The target is the archaeal Photosystem I assembly protein Ycf3.

Target sequence: MNNKEKVLLHKGMDKVKRMEFLDALEIFERVLTMNPQIPDAWNNKGVALFRLGRPEEALECYARAQEIEPENLDALRNRAFVLRSLGRMEEALETYDTVLQKGGDAIDLESTAFVLTALGRLEEAINCLLLARDKAPLDRFETEIEQLKGMIEQKRSEADSVPGESSADEENSEGKE

Starting antibody Fv, numbered sequentially along each chain: VH: QVQLVQSGAEVKKPGSSVKVSCKASGGSFKNSSISWVRQAPGQGLEWMGWIIAYLDLTNYAQKFQGRVIITADESSNTAYMELNSLKSEDTAVYYCAKSNYHNYYPPKGSGYEYKIIWGQGTMVTVSS VL: DIVLTQTPLSLPVSLGDQASISCRSSQSIVQSRGFNSLHWYLQKPGQSPKLLIYKISNRASGVPDRFSGSGSGTDFTLKISRVEAEDLGVYFCSQTDSSFILTFGAGTKLELK

Modelled complex:
């Protein structure tokens, strides 16, 4: 990457930081016309496109960034987030699984738990949050774990209900003290 | 390194209850689920239920729902399975098995291996 | 409920033979990732089960490379390239699903002719 390409790339990235996405997109298109092998330009073009309401084009940009730099997780994380926003949860899960196999962090595990929760796979979601807490003991993970435990317990209580009976009461955990 | 040590064999009468213990030595139940599995003489393996001790969260096989109670005491690293209203068909070896939830999402380059550790089994004989 | 069907139920062999044991699931097991996968155990007389193969094809620590697992969908196979005396016993396939529920096949007894 030559100095002219570096200067334009940083100018486009500054536009993204300022939330000037149309200007950023134009700059990244110029950078990629000069050199189509710049993964940061593809990734940031995708970010601008997503913020401009063009998510399918953003996904294509992230695919190009990942082809050029397979070990950079940012394009995969961005792809997964766009897929989540489109409700394509199985594809988002596959994308996060790839991130985790390549050495994802606690935030990636938390994101995976969100997707699993949306898919109704609650026990796996708790598992991901327990792993996230082990990697980085953030207080919010304990809150998220407790919320998921409550969801599992409520789902079991509803499954045990006799047909035709109505219960408005909050179900206790089976547990115990 | 981690071992699961179960309580000794028991002889019970029909209609009574049994409570089998499973103690982890050299480790803890943190980050683990504990399953209970039984095997009648000459028969296969039958899952009864599991507990995630840290969360006090249980799940029971439908066949045993209402007769089995699985508990854990984190302070002693001991899990328990209580089976009520015993019948002769409940004569079996009862196993506990510990599974770590790192088994699903191992860190890249960690050398992590899927692990499940079984207790030695507890023979429960139900006879008049 | 998932049913795992093992064939054969009894497999007589001579030492040094190749052995092949099949496990068929009543429902498709999609991928080895996560908890929803297929595993193989060996149980010797008077012992608890011992994990041999996890997630379809991965050998557990200390398991010799004469053991291999394969399969996809509903059909899975355990192979032993050259049977040794220590390999005799009952082999179980097992599934752990996404709710951590365990299902077991009925077992295949590997025994001397």
């Amino acid at each position: 990457m030559n100095n002219k390409e570096k200067v334009l790339l940083h100018k486009g990235m500054d536009k993204v930081k300022r939330m000037e996405f149309l200007d950023a997109l134009e700059i990244f298109e110029r950078v990629l016309t000069m050199n189509p092998q710049i993964p940061d330009a593809w990734n940031n073009k995708g970010v601008a496109l997503f913020r401009l309401g063009r998510p399918e084009e953003a996904l294509e940009c992230y695919a190009r960034a990942q082809e050029i730099e397979p070990e950079n997780l940012d394009a995969l994380r961005n792809r997964a987030f766009v897929l989540r926003s489109l409700g394509r949860m199985e594809e988002a899960l596959e994308t996060y699984d790839t991130v985790l196999q390549k050495g994802g962090d606690a935030i990636d595990l938390e994101s995976t738990a969100f997707v699993l929760t949306a898919l109704g796979r609650l026990e796996e979601a708790i598992n991901c949050l327990l792993l996230a807490r082990d990697k980085a003991p953030l207080d919010r993970f304990e809150t998220e774990i407790e919320q998921l435990k409550g969801m599992i317990e409520q789902k079991r209580s509803e499954a045990d209900s006799v047909p035709g009976e109505s219960s408005a009461d909050e179900e206790n955990s089976e547990g115990k003290e | 390194q981690v071992q699961l040590v179960q309580s000794g064999a028991e002889v019970k009468k029909p209609g009574s209850s049994v409570k089998v213990s499973c103690k982890a030595s050299g480790g803890s139940f943190k980050n683990s689920s504990i399953s209970w599995v039984r095997q009648a003489p000459g028969q296969g393996l039958e899952w009864m239920g599991w507990i995630i001790a840290y969360l006090d969260l249980t799940n029971y096989a439908q066949k045993f729902q209402g007769r089995v109670i699985i508990t854990a005491d984190e302070s002693s690293n001991t899990a328990y399975m209580e089976l009520n209203s015993l019948k002769s068909e409940d004569t079996a070896v009862y196993y506990c098995a510990k599974s770590n939830y790192h088994n699903y999402y191992p860190p890249k380059g960690s050398g992590y291996e899927y692990k499940i550790i079984w207790g030695q089994g507890t023979m429960v004989t139900v006879s008049s | 409920d998932i049913v795992l069907t093992q064939t054969p139920l009894s497999l007589p062999v001579s030492l040094g033979d190749q052995a092949s044991i099949s496990c068929r699931s009543s429902q498709s097991i999609v991928q080895s990732r996560g908890f929803n996968s297929l595993h193989w155990y060996l149980q010797k007389p008077g012992q608890s089960p011992k994990l041999l193969i996890y997630k379809i094809s991965n050998r557990a620590s200390g398991v010799p490379d004469r053991f291999s697992g394969s399969g996809s969908g509903t059909d899975f196979t355990l192979k032993i390239s050259r049977v040794e005396a220590e390999d005799l016993g009952v082999y179980f396939c097992s599934q752990t699903d996404s709710s951590f529920i365990l299902t077991f096949g009925a077992g295949t007894k590997l025994e001397l002719k």

Every structure and binding effect here comes from a model's predictions, and none has been measured in an experiment.

We begin with heavy-chain Leu55 to Ile and Leu57 to Ala, a mutant predicted to bind far worse than the starting design, our incumbent. In the incumbent, Leu55 rests against target Ile126 and makes a backbone hydrogen bond to target Lys149, while Leu57 covers target Ile152. Alanine may be too short to keep that hydrophobic contact, but the mutant cannot be placed reliably, so we cannot see what is lost.

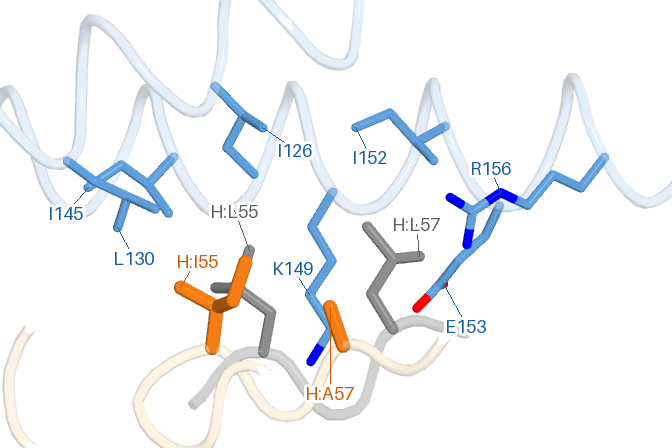
Heavy-chain Leu55 to Ile and Leu57 to Ala near target Ile126, Lys149 and Ile152, with old side chains gray, new ones orange and target residues blue. Here and below, any dashes link polar atoms that lie close in one sampled model; only those that persist from model to model count as bonds in the text.

Next come heavy-chain Asp56 to Gln and light-chain Ser98 to Asn, which are predicted to weaken binding greatly. Asp56 only grazes target Lys149, and Ser98 lies against target Glu124. Removing a negative charge near a lysine could cost some attraction, although without a dependable structure the size of the loss goes unexplained.

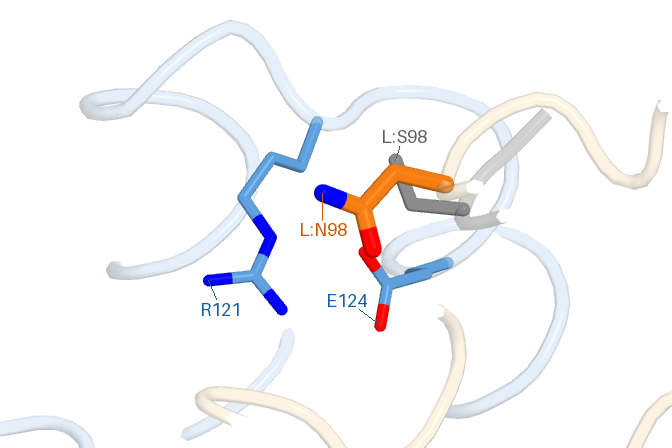
Light-chain Ser98 to Asn, overlaid on the incumbent's pose, beside target Arg121 and Glu124.

Pair heavy-chain Thr58 to Ser with light-chain Ser99 to Arg, and the antibody is predicted to bind much worse. Thr58 hydrogen-bonds to target Arg156 through its backbone, which serine could also do. Ser99 just reaches target Glu123, so arginine looks like a natural charge partner. Yet no convincing binding mode emerges; perhaps the long side chain lacks room.

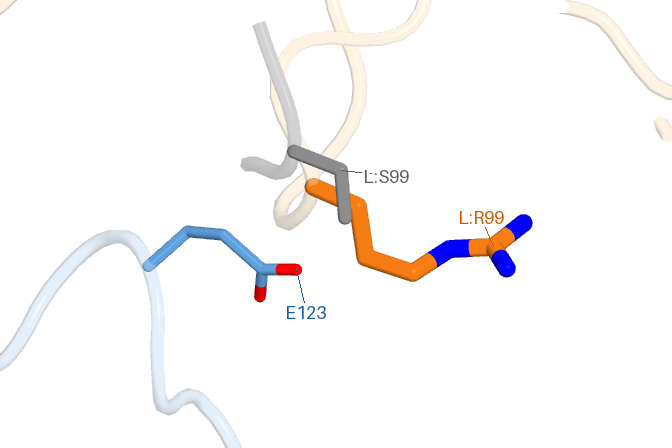
Light-chain Ser99 to Arg beside target Glu123.

Now take heavy-chain Tyr105 to Gln with light-chain Phe35 to Leu. This mutant is predicted to bind far worse. Tyr105 lies against target Leu100, Cys128 and Leu131, and Phe35 against target Asn127. Giving up both aromatic rings plausibly removes useful packing surface, though the mutant's position is too uncertain to confirm it.

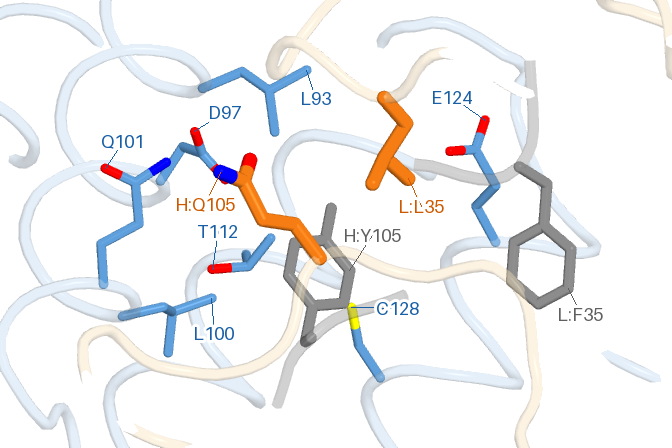
Heavy-chain Tyr105 to Gln and light-chain Phe35 to Leu, overlaid on the incumbent's pose, near target Leu100, Glu124 and Cys128.

Heavy-chain Leu55 to Ile returns with light-chain Ser98 to His, and the pair is predicted to strengthen binding. Ile55 keeps the contact with target Ile126 and the backbone bond to Lys149, and adds target Leu130 and Ile145. His98 packs against and hydrogen-bonds to both target Arg121 and Glu124, where serine simply leaned on Glu124.

The antibody also shifts: heavy-chain Lys30 gains a salt bridge to target Asp134, while heavy-chain Tyr54 loses its hydrogen bond and packing with target Arg133. Fuller hydrophobic packing and the new polar bonds may both contribute. We carry both mutations forward in a new incumbent.

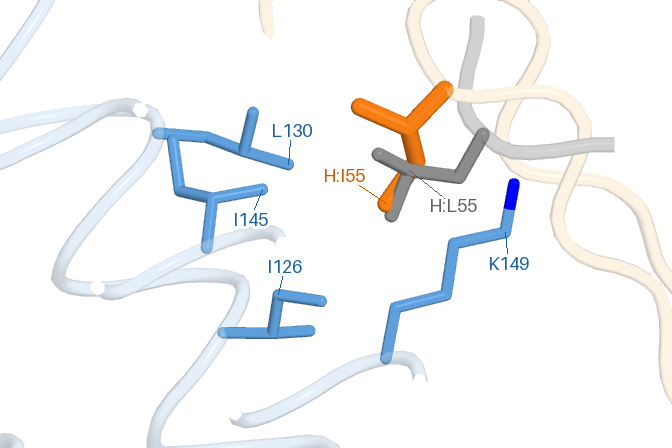
Heavy-chain Leu55 to Ile among target Ile126, Leu130, Ile145 and Lys149.

On that background, heavy-chain Ile55 to Tyr and light-chain Arg33 to Trp are predicted to weaken binding sharply. Tyrosine may be too large for the hydrophobic patch that Ile55 occupies, and tryptophan cannot keep the salt bridge Arg33 now makes with target Asp97. Both ideas rest on the old contacts, since the mutant has no trustworthy placement.

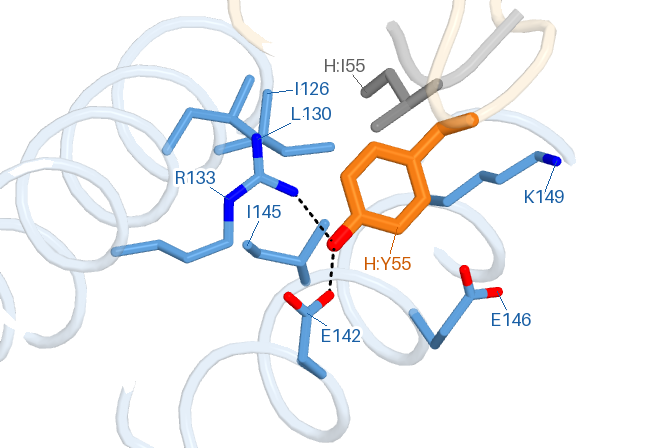
Heavy-chain Ile55 to Tyr near target Ile126, Leu130, Ile145 and Lys149.

With heavy-chain Tyr54 to Asp and Asn100 to Asp, the antibody is predicted to bind better. Tyr54 only brushes target Arg133 in the incumbent, whereas Asp54 forms a salt bridge with it. Heavy-chain position 100 has no consistent target contact before or after. The new charge pair is therefore the likelier explanation, although the mutations are not tested apart. This mutant becomes the incumbent.

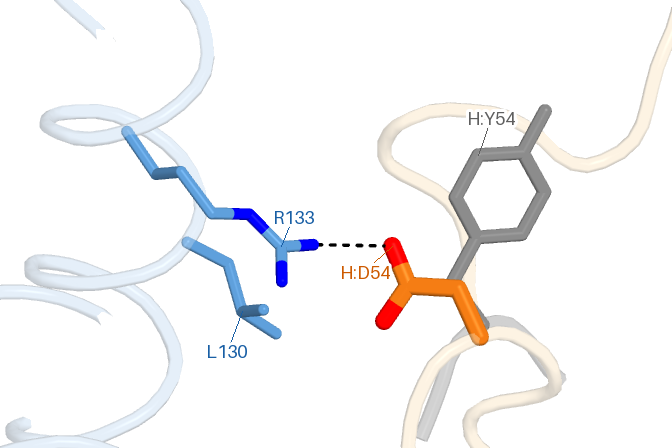
Heavy-chain Tyr54 to Asp beside target Leu130 and Arg133.

Consider heavy-chain Leu57 to Ile with light-chain Phe100 to Leu, a combination predicted to weaken binding. Ile57 leaves target Ile152 for Lys149 and Glu153, exchanging a hydrophobic partner for charged ones. Phe100 spans target Glu123, Glu124 and Asn127, but leucine reaches only Glu123. Heavy-chain Ile55 also loses target Ile145, and light-chain Arg33 its salt bridge. Shape seems to matter here even when the side chains stay hydrophobic.

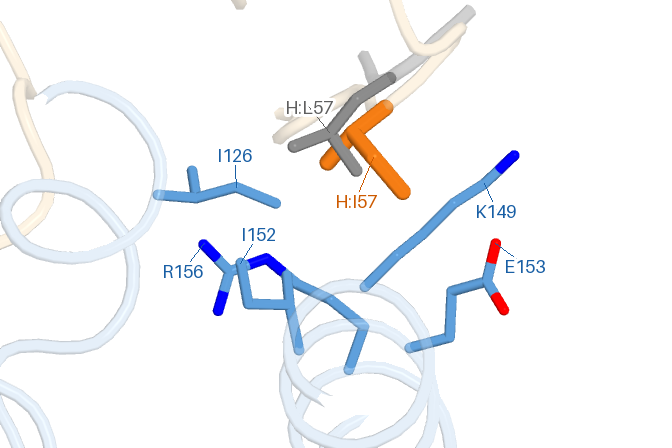
Heavy-chain Leu57 to Ile near target Lys149, Ile152 and Glu153.

Light-chain Arg33 to Asn and Phe35 to Asn are predicted to leave binding about the same. Asn33 still touches target Asp97 but gives up the salt bridge and the contact with target Leu93. Asn35 stays against target Glu124 and adds a hydrogen bond to it. The loss and the gain may cancel, and we keep the incumbent.

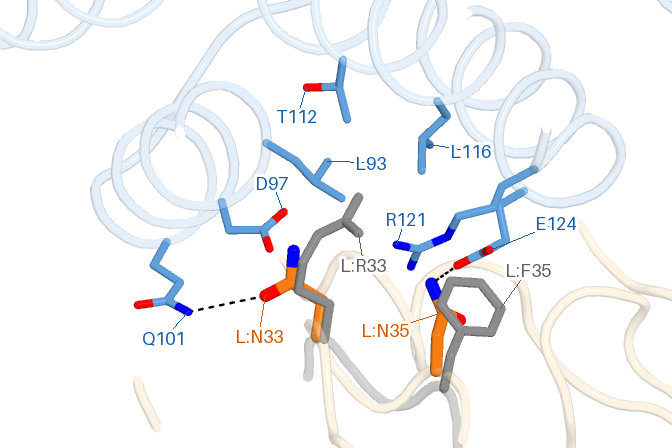
Light-chain Arg33 to Asn and Phe35 to Asn near target Leu93, Asp97 and Glu124.

Back in CDR-H2, heavy-chain Ile55 to Leu and Leu57 to Thr give a mutant predicted to bind far worse. Leu55 retains target Ile126, Leu130 and the backbone bond to Lys149, but misses Ile145. Thr57 loses target Ile152 and only skims Lys149 and Arg156, and the antibody moves. Both mutations thin the cover over the target's isoleucines, which probably accounts for the drop.

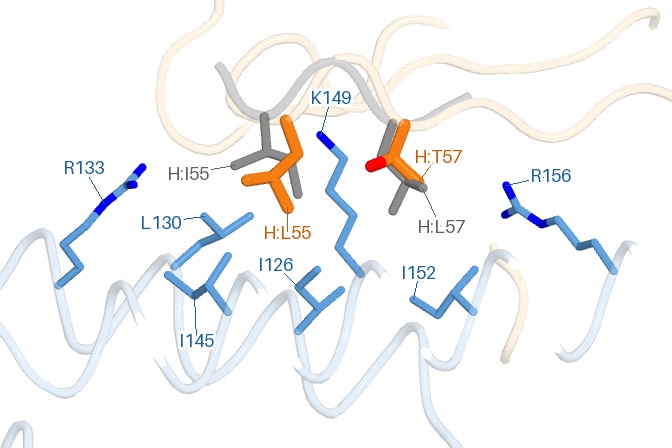
Heavy-chain Ile55 to Leu and Leu57 to Thr near target Ile126, Leu130, Ile145 and Ile152.

In CDR-L3, light-chain Asp97 to Glu and Ser99 to Ile are predicted to weaken binding severely. Light-chain Asp97 makes no lasting target contact, while Ser99 now sits against target Glu123. Isoleucine could crowd that glutamate, or the longer acid could disturb the antibody's loop. With no reliable pose for the mutant, the contacts cannot settle it.

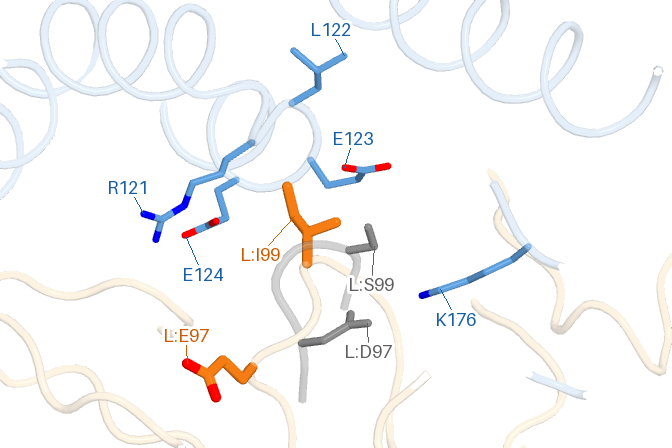
Light-chain Asp97 to Glu and Ser99 to Ile, overlaid on the incumbent's pose, near target Arg121, Glu123 and Glu124.

The mutant with heavy-chain Tyr105 to Arg and light-chain Phe100 to Trp is predicted to bind worse. Arg105 trades packing against target Cys128 and Leu131 for salt bridges to target Asp97 and Glu124, but also approaches the positive charge of target Arg121. Trp100 holds target Asn127 and loses Glu123 and Glu124. The new salt bridges apparently do not repay the combined costs.

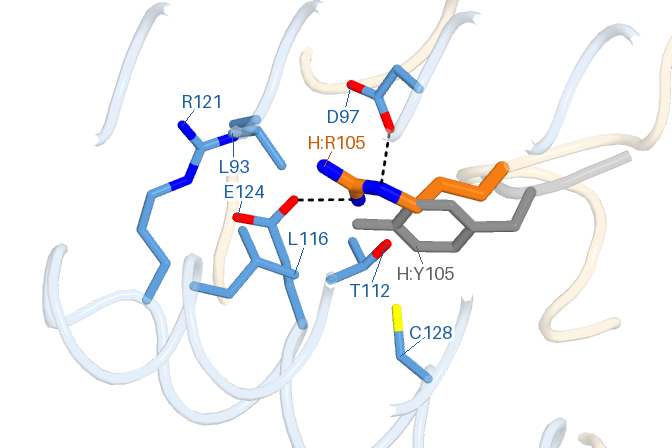
Heavy-chain Tyr105 to Arg among target Asp97, Arg121, Glu124 and Cys128.

Combine heavy-chain Tyr105 to Arg with heavy-chain Pro106 to Ala instead, and binding is predicted to be essentially unchanged. Arg105 has the same charged neighbors, but in a shifted pose it also packs against target Leu100, Leu116 and Cys128. Position 106 makes only glancing contact either way. So arginine can be tolerated, which casts suspicion on Trp100 in the previous mutant, though Ala106 may be helping the loop adjust. The incumbent stays.

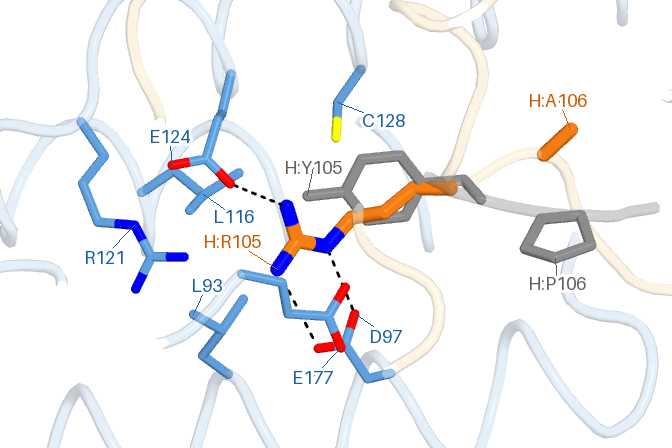
Heavy-chain Tyr105 to Arg and Pro106 to Ala near target Asp97, Leu116, Arg121, Glu124 and Cys128.

Heavy-chain Asp54 to Tyr, together with light-chain Phe100 to Leu, is predicted to weaken binding. The salt bridge to target Arg133 gives way to a faint touch, and the leucine again keeps target Glu123 while losing Glu124 and Asn127. The pose shifts and light-chain Phe35 picks up target Asn127, seemingly too little to compensate.

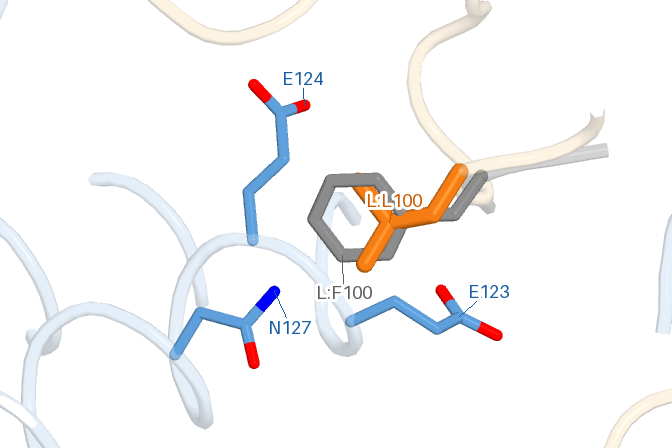
Light-chain Phe100 to Leu beside target Glu123, Glu124 and Asn127.

With heavy-chain Lys30 to Glu and Leu57 to Ser, the antibody is predicted to bind much worse. The charge reversal turns a salt bridge with target Asp134 into a likely repulsion. Ser57 abandons target Ile152 and scarcely reaches Arg156, and heavy-chain Ile55 slips off target Ile145. Charge pairing and hydrophobic packing suffer together, so we cannot divide the blame.

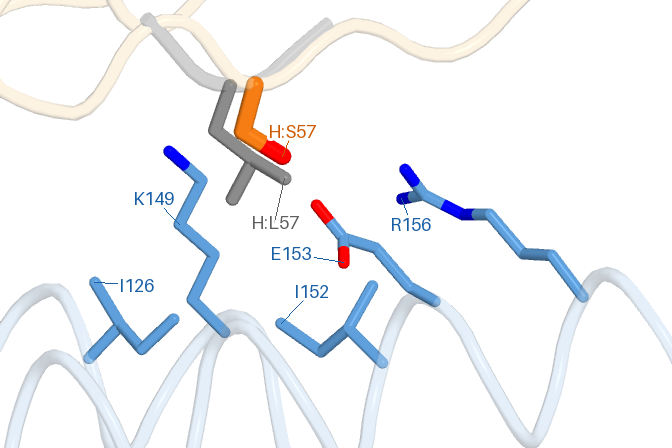
Heavy-chain Leu57 to Ser near target Ile126, Ile152 and Arg156.

Now take heavy-chain Ile52 to Phe and Asp54 to Glu. This mutant is predicted to bind about as well as the incumbent, which we retain. Phe52 contacts target Ile126 where isoleucine contacted Leu130, exchanging one hydrophobic partner for another. Glu54 preserves the salt bridge to target Arg133, suggesting that charge matters more than length at this position.

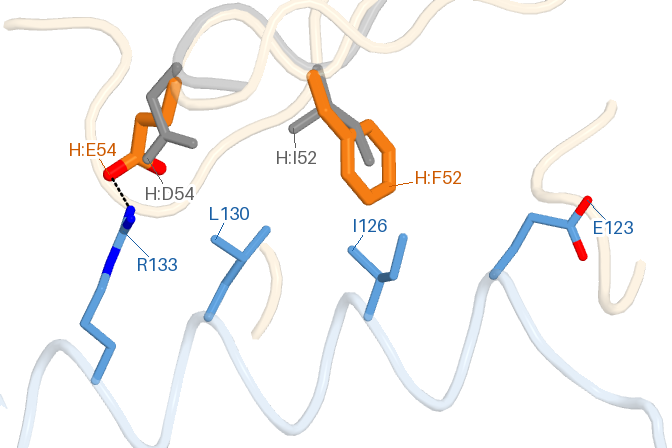
Heavy-chain Ile52 to Phe and Asp54 to Glu near target Ile126, Leu130 and Arg133.

Heavy-chain Tyr101 to Leu and light-chain Phe35 to Asn are predicted to strengthen binding. Leu101 stays against target Asn127 and Leu130, releases Leu131 and gains a backbone hydrogen bond to Asn127. Asn35 lies against target Glu124, as phenylalanine did. Nearby, light-chain Arg33 gains contact with target Gln101 but loses its salt bridge to target Asp97. The smaller leucine may let the backbone settle, and an amide may suit a glutamate neighbor better than a ring does, but the contacts give no decisive explanation. Both mutations join the incumbent.

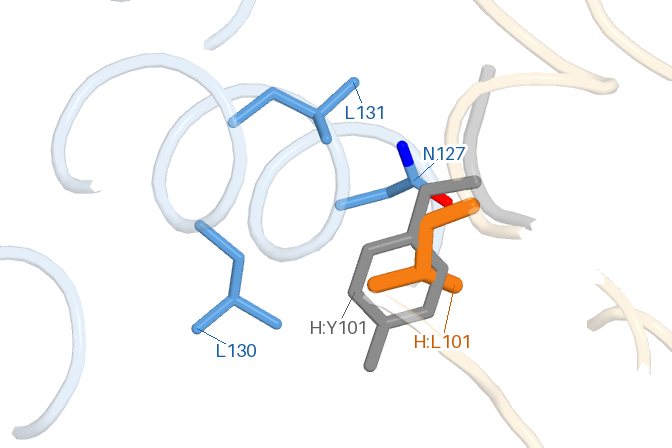
Heavy-chain Tyr101 to Leu beside target Asn127, Leu130 and Leu131.

That incumbent is our best design overall, and it is predicted to bind far better than the start. It carries heavy-chain Tyr54 to Asp, Leu55 to Ile, Asn100 to Asp and Tyr101 to Leu, with light-chain Phe35 to Asn and Ser98 to His.

Final sequence: VH: QVQLVQSGAEVKKPGSSVKVSCKASGGSFKNSSISWVRQAPGQGLEWMGWIIADIDLTNYAQKFQGRVIITADESSNTAYMELNSLKSEDTAVYYCAKSDLHNYYPPKGSGYEYKIIWGQGTMVTVSS VL: DIVLTQTPLSLPVSLGDQASISCRSSQSIVQSRGNNSLHWYLQKPGQSPKLLIYKISNRASGVPDRFSGSGSGTDFTLKISRVEAEDLGVYFCSQTDHSFILTFGAGTKLELK

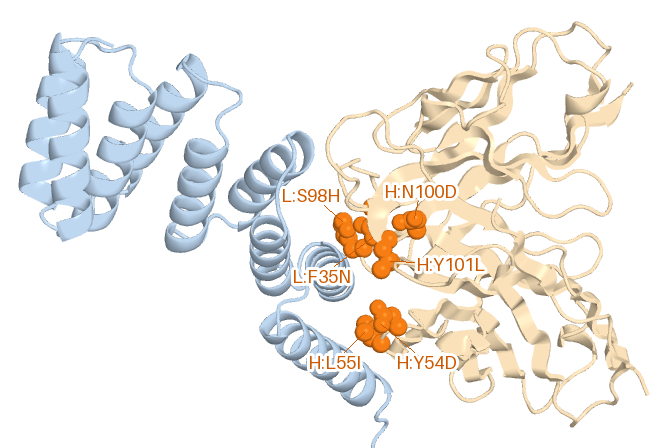
The whole final complex, with the target pale blue, the antibody pale orange and side chains that differ from the start as orange spheres.

So what does this target want? The predictions favor closely fitted hydrophobic side chains over its helical patch of Ile126, Leu130, Ile145 and Ile152, supplied by heavy-chain Ile55 and Leu57. Beside that patch they favor complementary charges: an acid at heavy-chain 54 for target Arg133, and lysine at heavy-chain 30 for target Asp134. In CDR-H3 they favor leucine at 101, against target Asn127 and Leu130, and a large side chain at 105 that reaches target Cys128. Around target Arg121, Glu123, Glu124 and Asn127, the preferred light chain offers a hydrogen-bonding His98, a small Ser99, the ring of Phe100 and a polar Asn35.

Because the mutations come in pairs, the warnings rest on patterns. Every mutant that replaces heavy-chain Leu57, enlarges light-chain Ser99 or replaces light-chain Phe100 is predicted to bind worse. Tyrosine at heavy-chain 55 and an acid facing target Asp134 also look unfavorable, on thinner evidence. Overall, the predictions favor adding polar partners around the hydrophobic patch while keeping its packing intact.